# A minibinder at the edge of a universal stress protein

Our target is a member of the universal stress protein family, from the bacterial phylum Pseudomonadota. The site combines a strand near the end of its chain, a neighboring helix and the loops around them.

Here is the target sequence: MYFKNLLVAVDGSDHAMKALELAVQLEDKFDSNLHILSVYRHYGMFESSHSLVRPRQELAGPDEALRQIAQEIVDMAAKRAEELGATGIKKVVKRGKAARTILEYSKDKGIDCIVMGKRGIGDGGGGLLGSTSNRVATLAHCTCITVK

And here is our starting minibinder, 69 residues long: MDITVFLSAELKTRLKRSERVREKLVDVLESYEASSGGPVEVAVRKRPGGRQSVEPLTLEELARLDDLR

Predicted structure:
Amino acid sequence: MYFKNLLVAVDGSDHAMKALELAVQLEDKFDSNLHILSVYRHYGMFESSHSLVRPRQELAGPDEALRQIAQEIVDMAAKRAEELGATGIKKVVKRGKAARTILEYSKDKGIDCIVMGKRGIGDGGGGLLGSTSNRVATLAHCTCITVK
Amino acid sequence: MDITVFLSAELKTRLKRSERVREKLVDVLESYEASSGGPVEVAVRKRPGGRQSVEPLTLEELARLDDLR
């Protein structure tokens, strides 16, 4: 009973969508439960200069907008997975740091294989793993597959 | 490289003892290798959850894992 619970992490990048395609093939072969996860985080911590001025999160709109974007990413990924023949998809949106959230969700839900893109949105080109995929591949309790 | 598999020690042990599970995984990975034109890289983690060294394994070696000692 291996590959019972698969997780694919998606962020709207091409690499994540290739990872989704692989995850669907695994789901078909192993009759897996497929979890599609997108993680969003607040812009103020990481998008602008770390100077004295950063947004105070005094408006609920920016956080809700980020959540809605993550939901759209998961919805599109699930639609693509269904087009490829997947069934029984669980769509998940979480707030937090990407790698930490992926690792915590995986342990909490008994994920036995994590599939993700080698690089995500905002990572540069090249052959190196993005920071999120590198951390997950290094620290996961289970098998991890990265796709380019 | 199009695909890298960071294989847990637990899964490696299972693949050595279950031809069925091993063949299913290899079938999926071979399909991607053929379509991408590049090799699938497999890396066996020596420690759960650690950044320690990994040992490389080819897809052919993965397919014959029960013969490797």

The binder's first strand pairs with the target's strand through backbone hydrogen bonds to Cys144 and Thr146. Its second helix lies along the target helix that carries Leu22, Gln25, Leu26, Lys29 and Phe30.

However reasonable they look, all the structures and binding effects here are computed, not measured. A script chooses the substitutions, always in the binder, and we compare each mutant with the current lead, the best design so far.

## The paired strands and the helix beside them

We begin with p.Asp2Ile and p.Tyr32Gly, and computed binding goes down. Binder position 2, in the opening loop, keeps its backbone hydrogen bond to target Lys148 and adds packing there. In the second helix, however, Tyr32 rests against target Leu22 and Gln25 and hydrogen bonds to the backbone of Glu21 and Leu22, and glycine gives up nearly all of that. Glycine also favors helices poorly, so it is the likelier cause. The starting design remains the current lead.

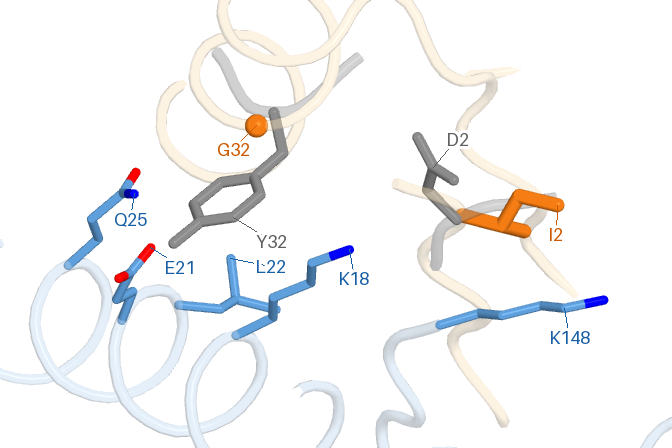
Here are p.Asp2Ile and p.Tyr32Gly, old side chains in gray and new in orange, with target Lys18, Glu21, Leu22, Gln25 and Lys148 in blue. Only one of the repeated predictions is pictured each time, with dashes for its possible hydrogen bonds; only those that persist from model to model count as bonds in the text.

Next, p.Asp2Ser with p.Val5Tyr gives a large predicted loss. The mutant cannot be placed reliably on the target, so we have no new contacts to read. In the current lead, binder Val5 sits against target Ile145 within the strand pairing, where a tyrosine may simply be too bulky.

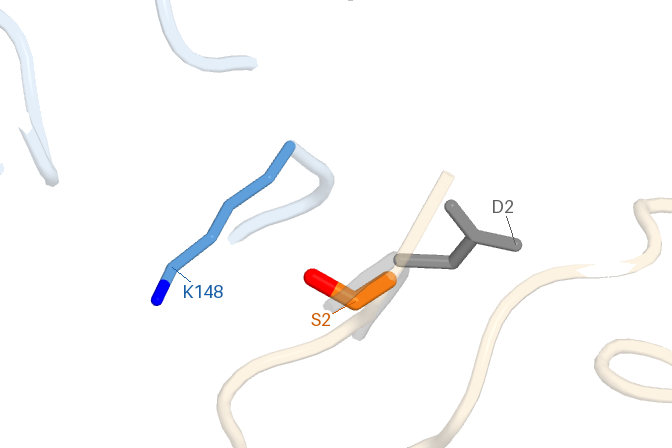
This is p.Asp2Ser, with target Lys148.

The mutant carrying p.Lys24Tyr and p.Arg51Gln scores far below the current lead, and its binding geometry is also uncertain. Binder Lys24, in the second helix, normally lies along target Lys29 and Phe30, while the loop residue Arg51 has no lasting contact. Perhaps a rigid ring cannot follow the lysine's flexible path, but we cannot separate the two substitutions.

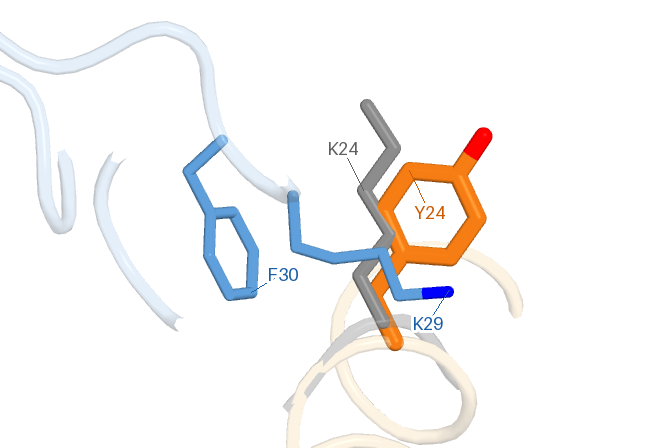
We see p.Lys24Tyr with target Lys29 and Phe30.

Pair p.Ser8Ala with p.Arg51Gln, and the design is predicted to bind worse. Binder Ser8, just past the first strand, hydrogen bonds to target Thr143 through both backbone and side chain. Alanine keeps the backbone bond and the packing against target Cys142, but has no hydroxyl to offer. That may matter, although Gln51, which now touches target Thr138, is also present in the previous mutant and could share the blame.

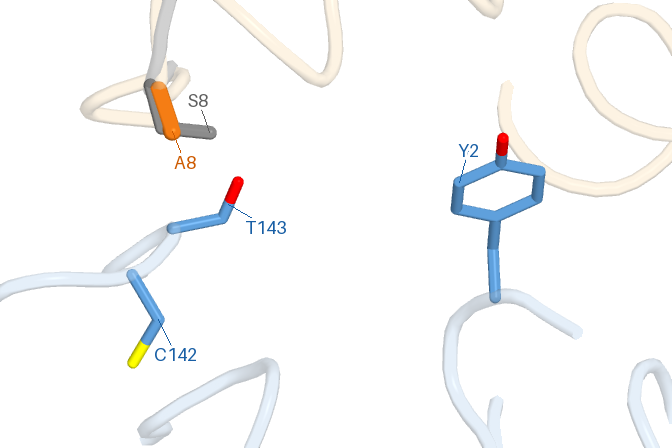
The substitution p.Ser8Ala appears beside target Tyr2, Cys142 and Thr143.

## Side chains over the target's strand and helix

With p.Phe6Val and p.Arg14His, computed binding stays about level. Binder Phe6 covers target Ala137, Cys144 and Thr146, whereas valine retains only the backbone bond to Cys144. The side-chain bond from binder Ser8 disappears too. In the binder's first helix, His14 gains packing against target Tyr2, which may compensate. We keep the current lead, as we do for any tie.

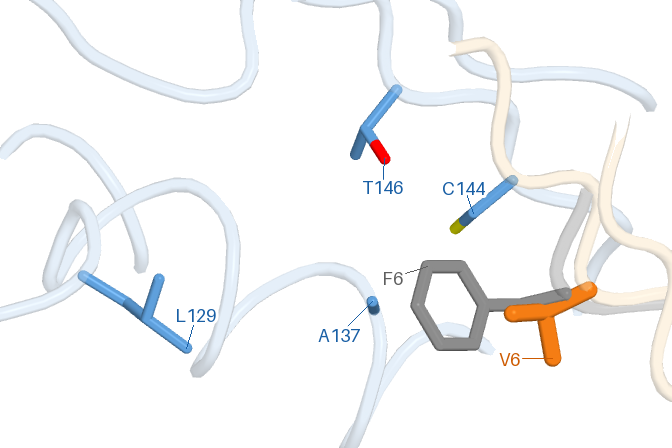
Here p.Phe6Val is shown with target Leu129, Ala137, Cys144 and Thr146.

Combining p.Arg14Glu and p.Tyr32Glu makes no appreciable difference to predicted binding. Binder Glu14 reaches target Tyr2. Glu32 loses the tyrosine's bonds to the target backbone, but still lies against target Leu22 and Gln25 and hydrogen bonds to the latter. Unlike glycine, glutamate has methylene groups to pack with, which suggests that this position can manage without a ring.

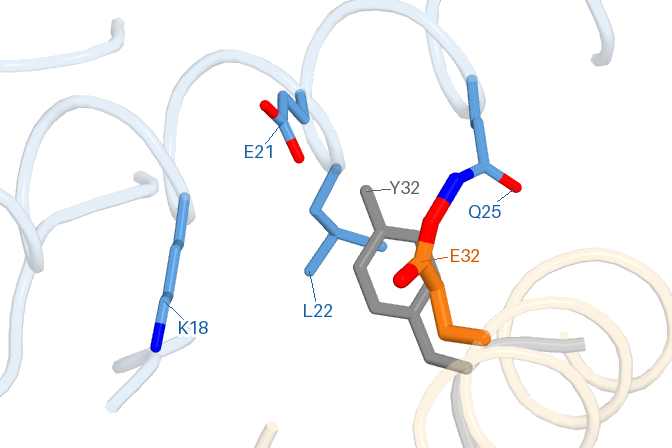
This view shows p.Tyr32Glu with target Lys18, Glu21, Leu22 and Gln25.

Together, p.Phe6Leu and p.Glu10Ala are predicted to destabilize the complex. Leucine keeps the strand's backbone bond and touches target Ala137, but no longer covers Cys144 or Thr146. Binder position 10, in the first helix, has no persistent contact before or after. Since valine at position 6 loses more packing in a mutant that ties, the contacts alone do not explain this result.

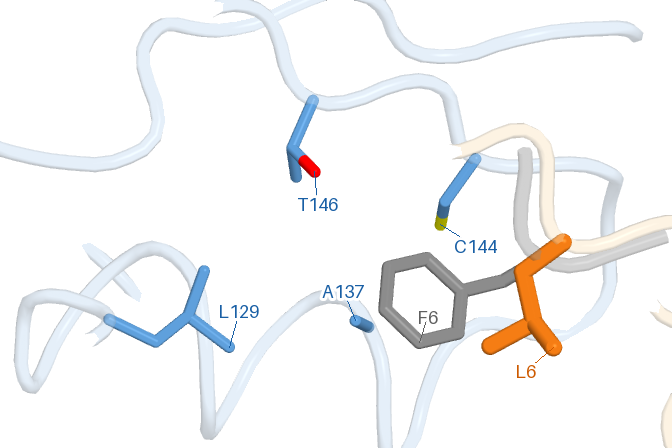
Target Leu129, Ala137, Cys144 and Thr146 are drawn around p.Phe6Leu.

For p.Val28Thr with p.Arg45Glu, we get a predicted loss. Binder Val28, in the second helix, nestles among target Gln25, Leu26 and Lys29. The more polar threonine loses the Lys29 contact, and the salt bridge from binder Asp27 to that lysine goes as well. Meanwhile, the binder's loop residue 45 gives up its hydrogen bonds to the backbone of target Ala137 and Cys142. Either substitution could be responsible.

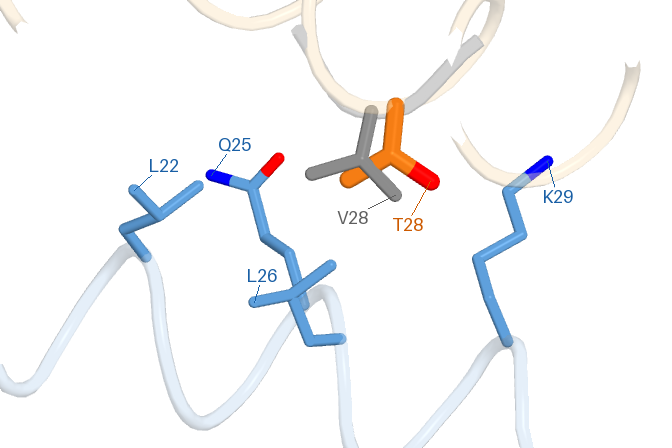
We see p.Val28Thr with target Leu22, Gln25, Leu26 and Lys29.

## The loops around the site

Now take p.Arg14Val, p.Gly38Glu and p.Arg45Met: computed binding goes up. Neither Val14 nor the loop residue Glu38 holds a contact with the target, and Met45 only grazes target Ala137 and Thr138, without the arginine's hydrogen bonds. Those bonds therefore look dispensable, but the contacts leave the gain unexplained. All three substitutions go forward in the new current lead.

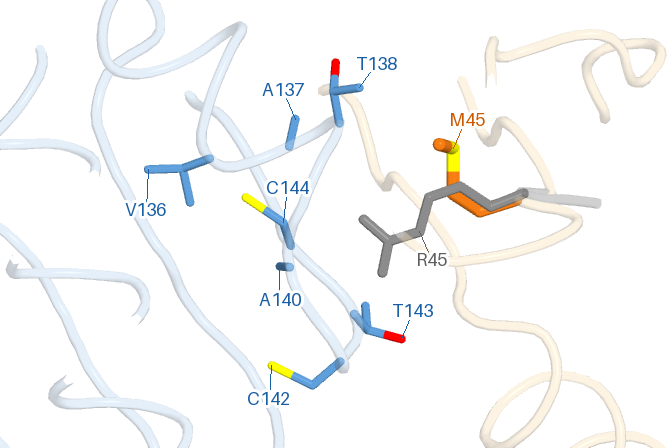
Here is p.Arg45Met, with target residues including Ala137, Thr138, Ala140 and Cys142.

A mutant with p.Leu11Phe, p.Val21Tyr and p.Val28Leu scores about level with this lead. In the binder's first helix, Phe11 keeps contact with target Phe3 but leaves Thr143. In the second, Tyr21 adds a hydrogen bond to the backbone of target Tyr2, while Leu28 loses touch with target Lys29. The larger side chains seem to trade one contact for another, and none is retained.

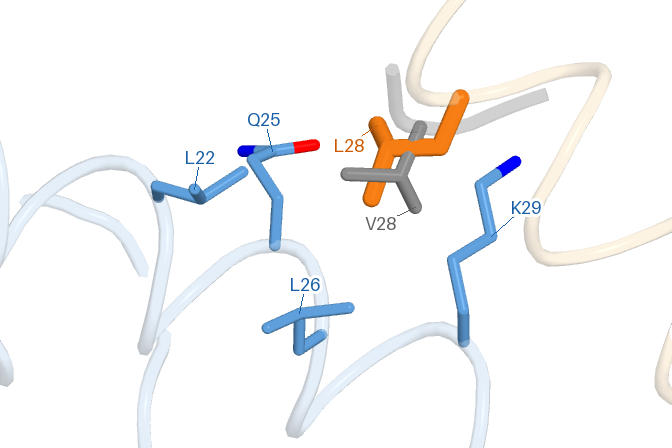
The substitution p.Val28Leu is drawn with target Leu22, Gln25, Leu26 and Lys29.

With p.Leu7Lys and p.Leu11Val, the design is predicted to bind far worse. Val11 lies against target Cys142 and Thr143 but no longer reaches Phe3. Hydrogen bonds from binder Thr4 to target Lys118 and from the binder's Ser8 backbone to target Thr143 also vanish. Leu7, in the first strand, only brushes the target, and lysine makes no stable contact. The leucine may instead support the binder's own fold, where a charge could be disruptive.

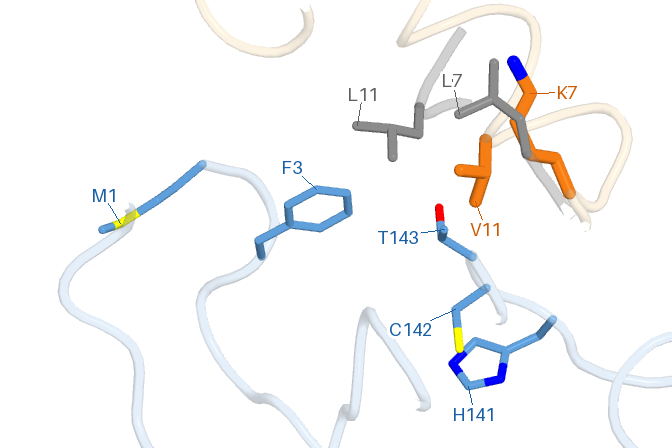
Both p.Leu11Val and p.Leu7Lys appear with target Met1, Phe3, His141, Cys142 and Thr143.

Introduce p.Glu10Asp and p.Pro48Glu, and computed binding goes down. Binder Pro48, in a loop, leans on target His141, and glutamate loses that contact along with proline's rigidity. Position 10 has no regular partner either way, though aspartate is less comfortable in a helix. Both effects might contribute.

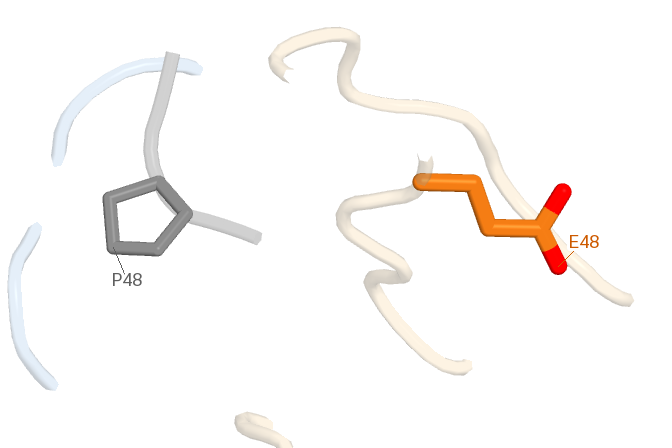
For p.Pro48Glu, the old binder is overlaid on the new pose, with no target residue near enough to draw.

## The hydrophobic patch and its polar rim

The pair p.Leu25Phe and p.Ser35Arg is predicted to stabilize the complex. Both sit in the binder's second helix. Where Leu25 touches target Phe3, the larger phenylalanine also reaches Leu26 and Ile145, spanning the target's helix and strand. Arg35 forms a salt bridge with target Glu21, where serine has no consistent partner. Fuller packing and charge pairing are both plausible reasons, and this mutant becomes the current lead.

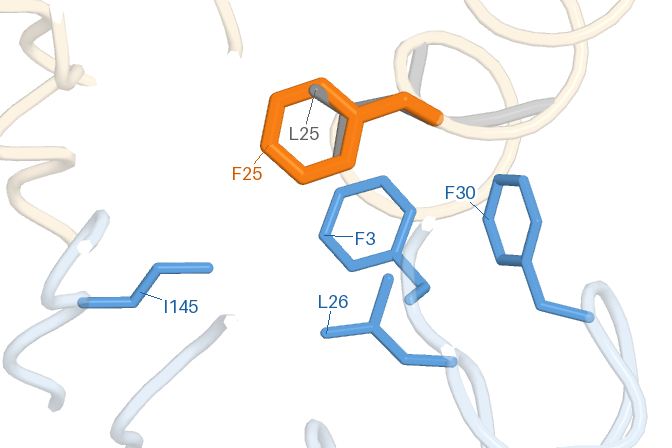
This is p.Leu25Phe among target Phe3, Leu26, Phe30 and Ile145.

Adding p.Ile3Thr, p.Phe6Tyr and p.Leu11Thr brings a predicted gain. Binder Thr3 stays against target Val147 and hydrogen bonds to the backbone of Lys148, although binder Asp2 loses its own backbone bond there. Tyr6 preserves the phenylalanine's contacts. Thr11 hydrogen bonds to target Tyr2 and Thr143 and, unlike the similarly sized valine, remains in touch with target Phe3. The threonines appear to add polar bonds while still packing, but no single substitution can take the credit. We carry all three forward.

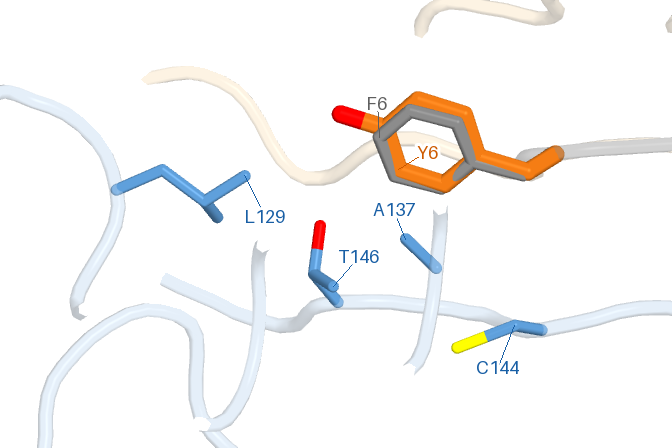
We see p.Phe6Tyr with target Leu129, Ala137, Cys144 and Thr146.

The mutant with p.Tyr32Glu and p.Pro56Arg scores above the current lead. By now, binder Tyr32 contacts target Leu22, Val147 and the Lys148 backbone, and glutamate keeps only Leu22. Arg56, in the binder's third strand, has no sustained contact, just like the proline. Elsewhere, binder Val28 gains target Leu22 and binder Lys24 bonds to the backbone of target Lys29, but binder Arg35 approaches the like-charged target Lys18. The helix may be settling differently, though the contacts give no clear explanation, and Glu32 earlier appears in a tie. Both substitutions join the current lead.

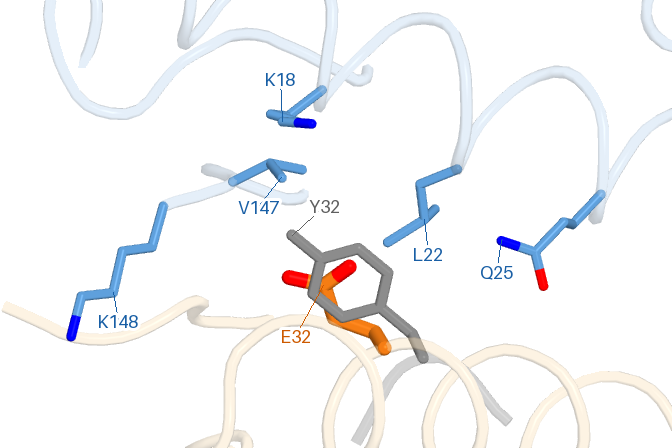
Here p.Tyr32Glu is shown with target Lys18, Leu22, Gln25, Val147 and Lys148.

With p.Glu23Arg and p.Ser31Glu, computed binding is essentially unchanged. Both lie in the binder's second helix, where position 23 does not engage the target and position 31 only skims target Gln25, before and after. These charge changes probably fall too far outside the interface to matter, and we keep neither.

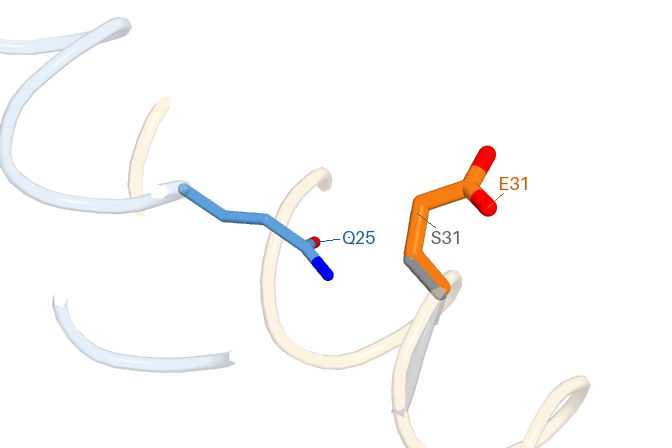
The substitution p.Ser31Glu appears beside target Gln25.

## The interface as a whole

The best design overall is the lead that results from adding p.Tyr32Glu and p.Pro56Arg. It also carries p.Ile3Thr, p.Phe6Tyr, p.Leu11Thr, p.Arg14Val, p.Leu25Phe, p.Ser35Arg, p.Gly38Glu and p.Arg45Met. It is predicted to bind far better than the start, and its interface is modelled with confidence.

Its sequence is: MDTTVYLSAETKTVLKRSERVREKFVDVLESEEARSGEPVEVAVMKRPGGRQSVERLTLEELARLDDLR

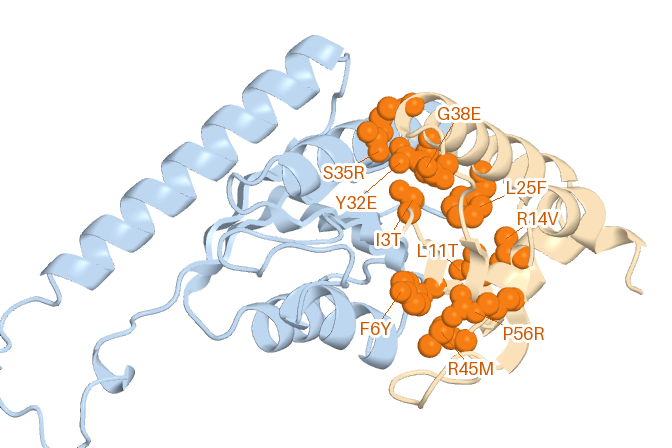
The whole final complex has the target in pale blue and the binder in pale orange, with side chains that differ from the start as orange spheres.

So what does this target want? Remembering that substitutions always come in groups here, we can say that the predictions favor a binder strand paired with target Cys144 and Thr146. They favor a compact side chain at binder position 5 and an aromatic ring at 6, although valine there can be tolerated. Just beyond, Ser8 and Thr11 offer hydroxyls to target Thr143, with Thr11 also packing against target Phe3.

Along the binder's second helix, the predictions favor lysine at 24, phenylalanine at 25 to span target Phe3, Leu26 and Ile145, aspartate at 27 to pair with target Lys29, and a hydrophobic residue at 28. Position 32 suits a side chain that reaches target Leu22, and glutamate is enough.

The clearest things to avoid, judging by the largest predicted losses, are tyrosine at binder position 5 or 24, and lysine at 7 combined with valine at 11. The predictions also lean against glycine at 32 and against giving up the proline at 48 that rests on target His141.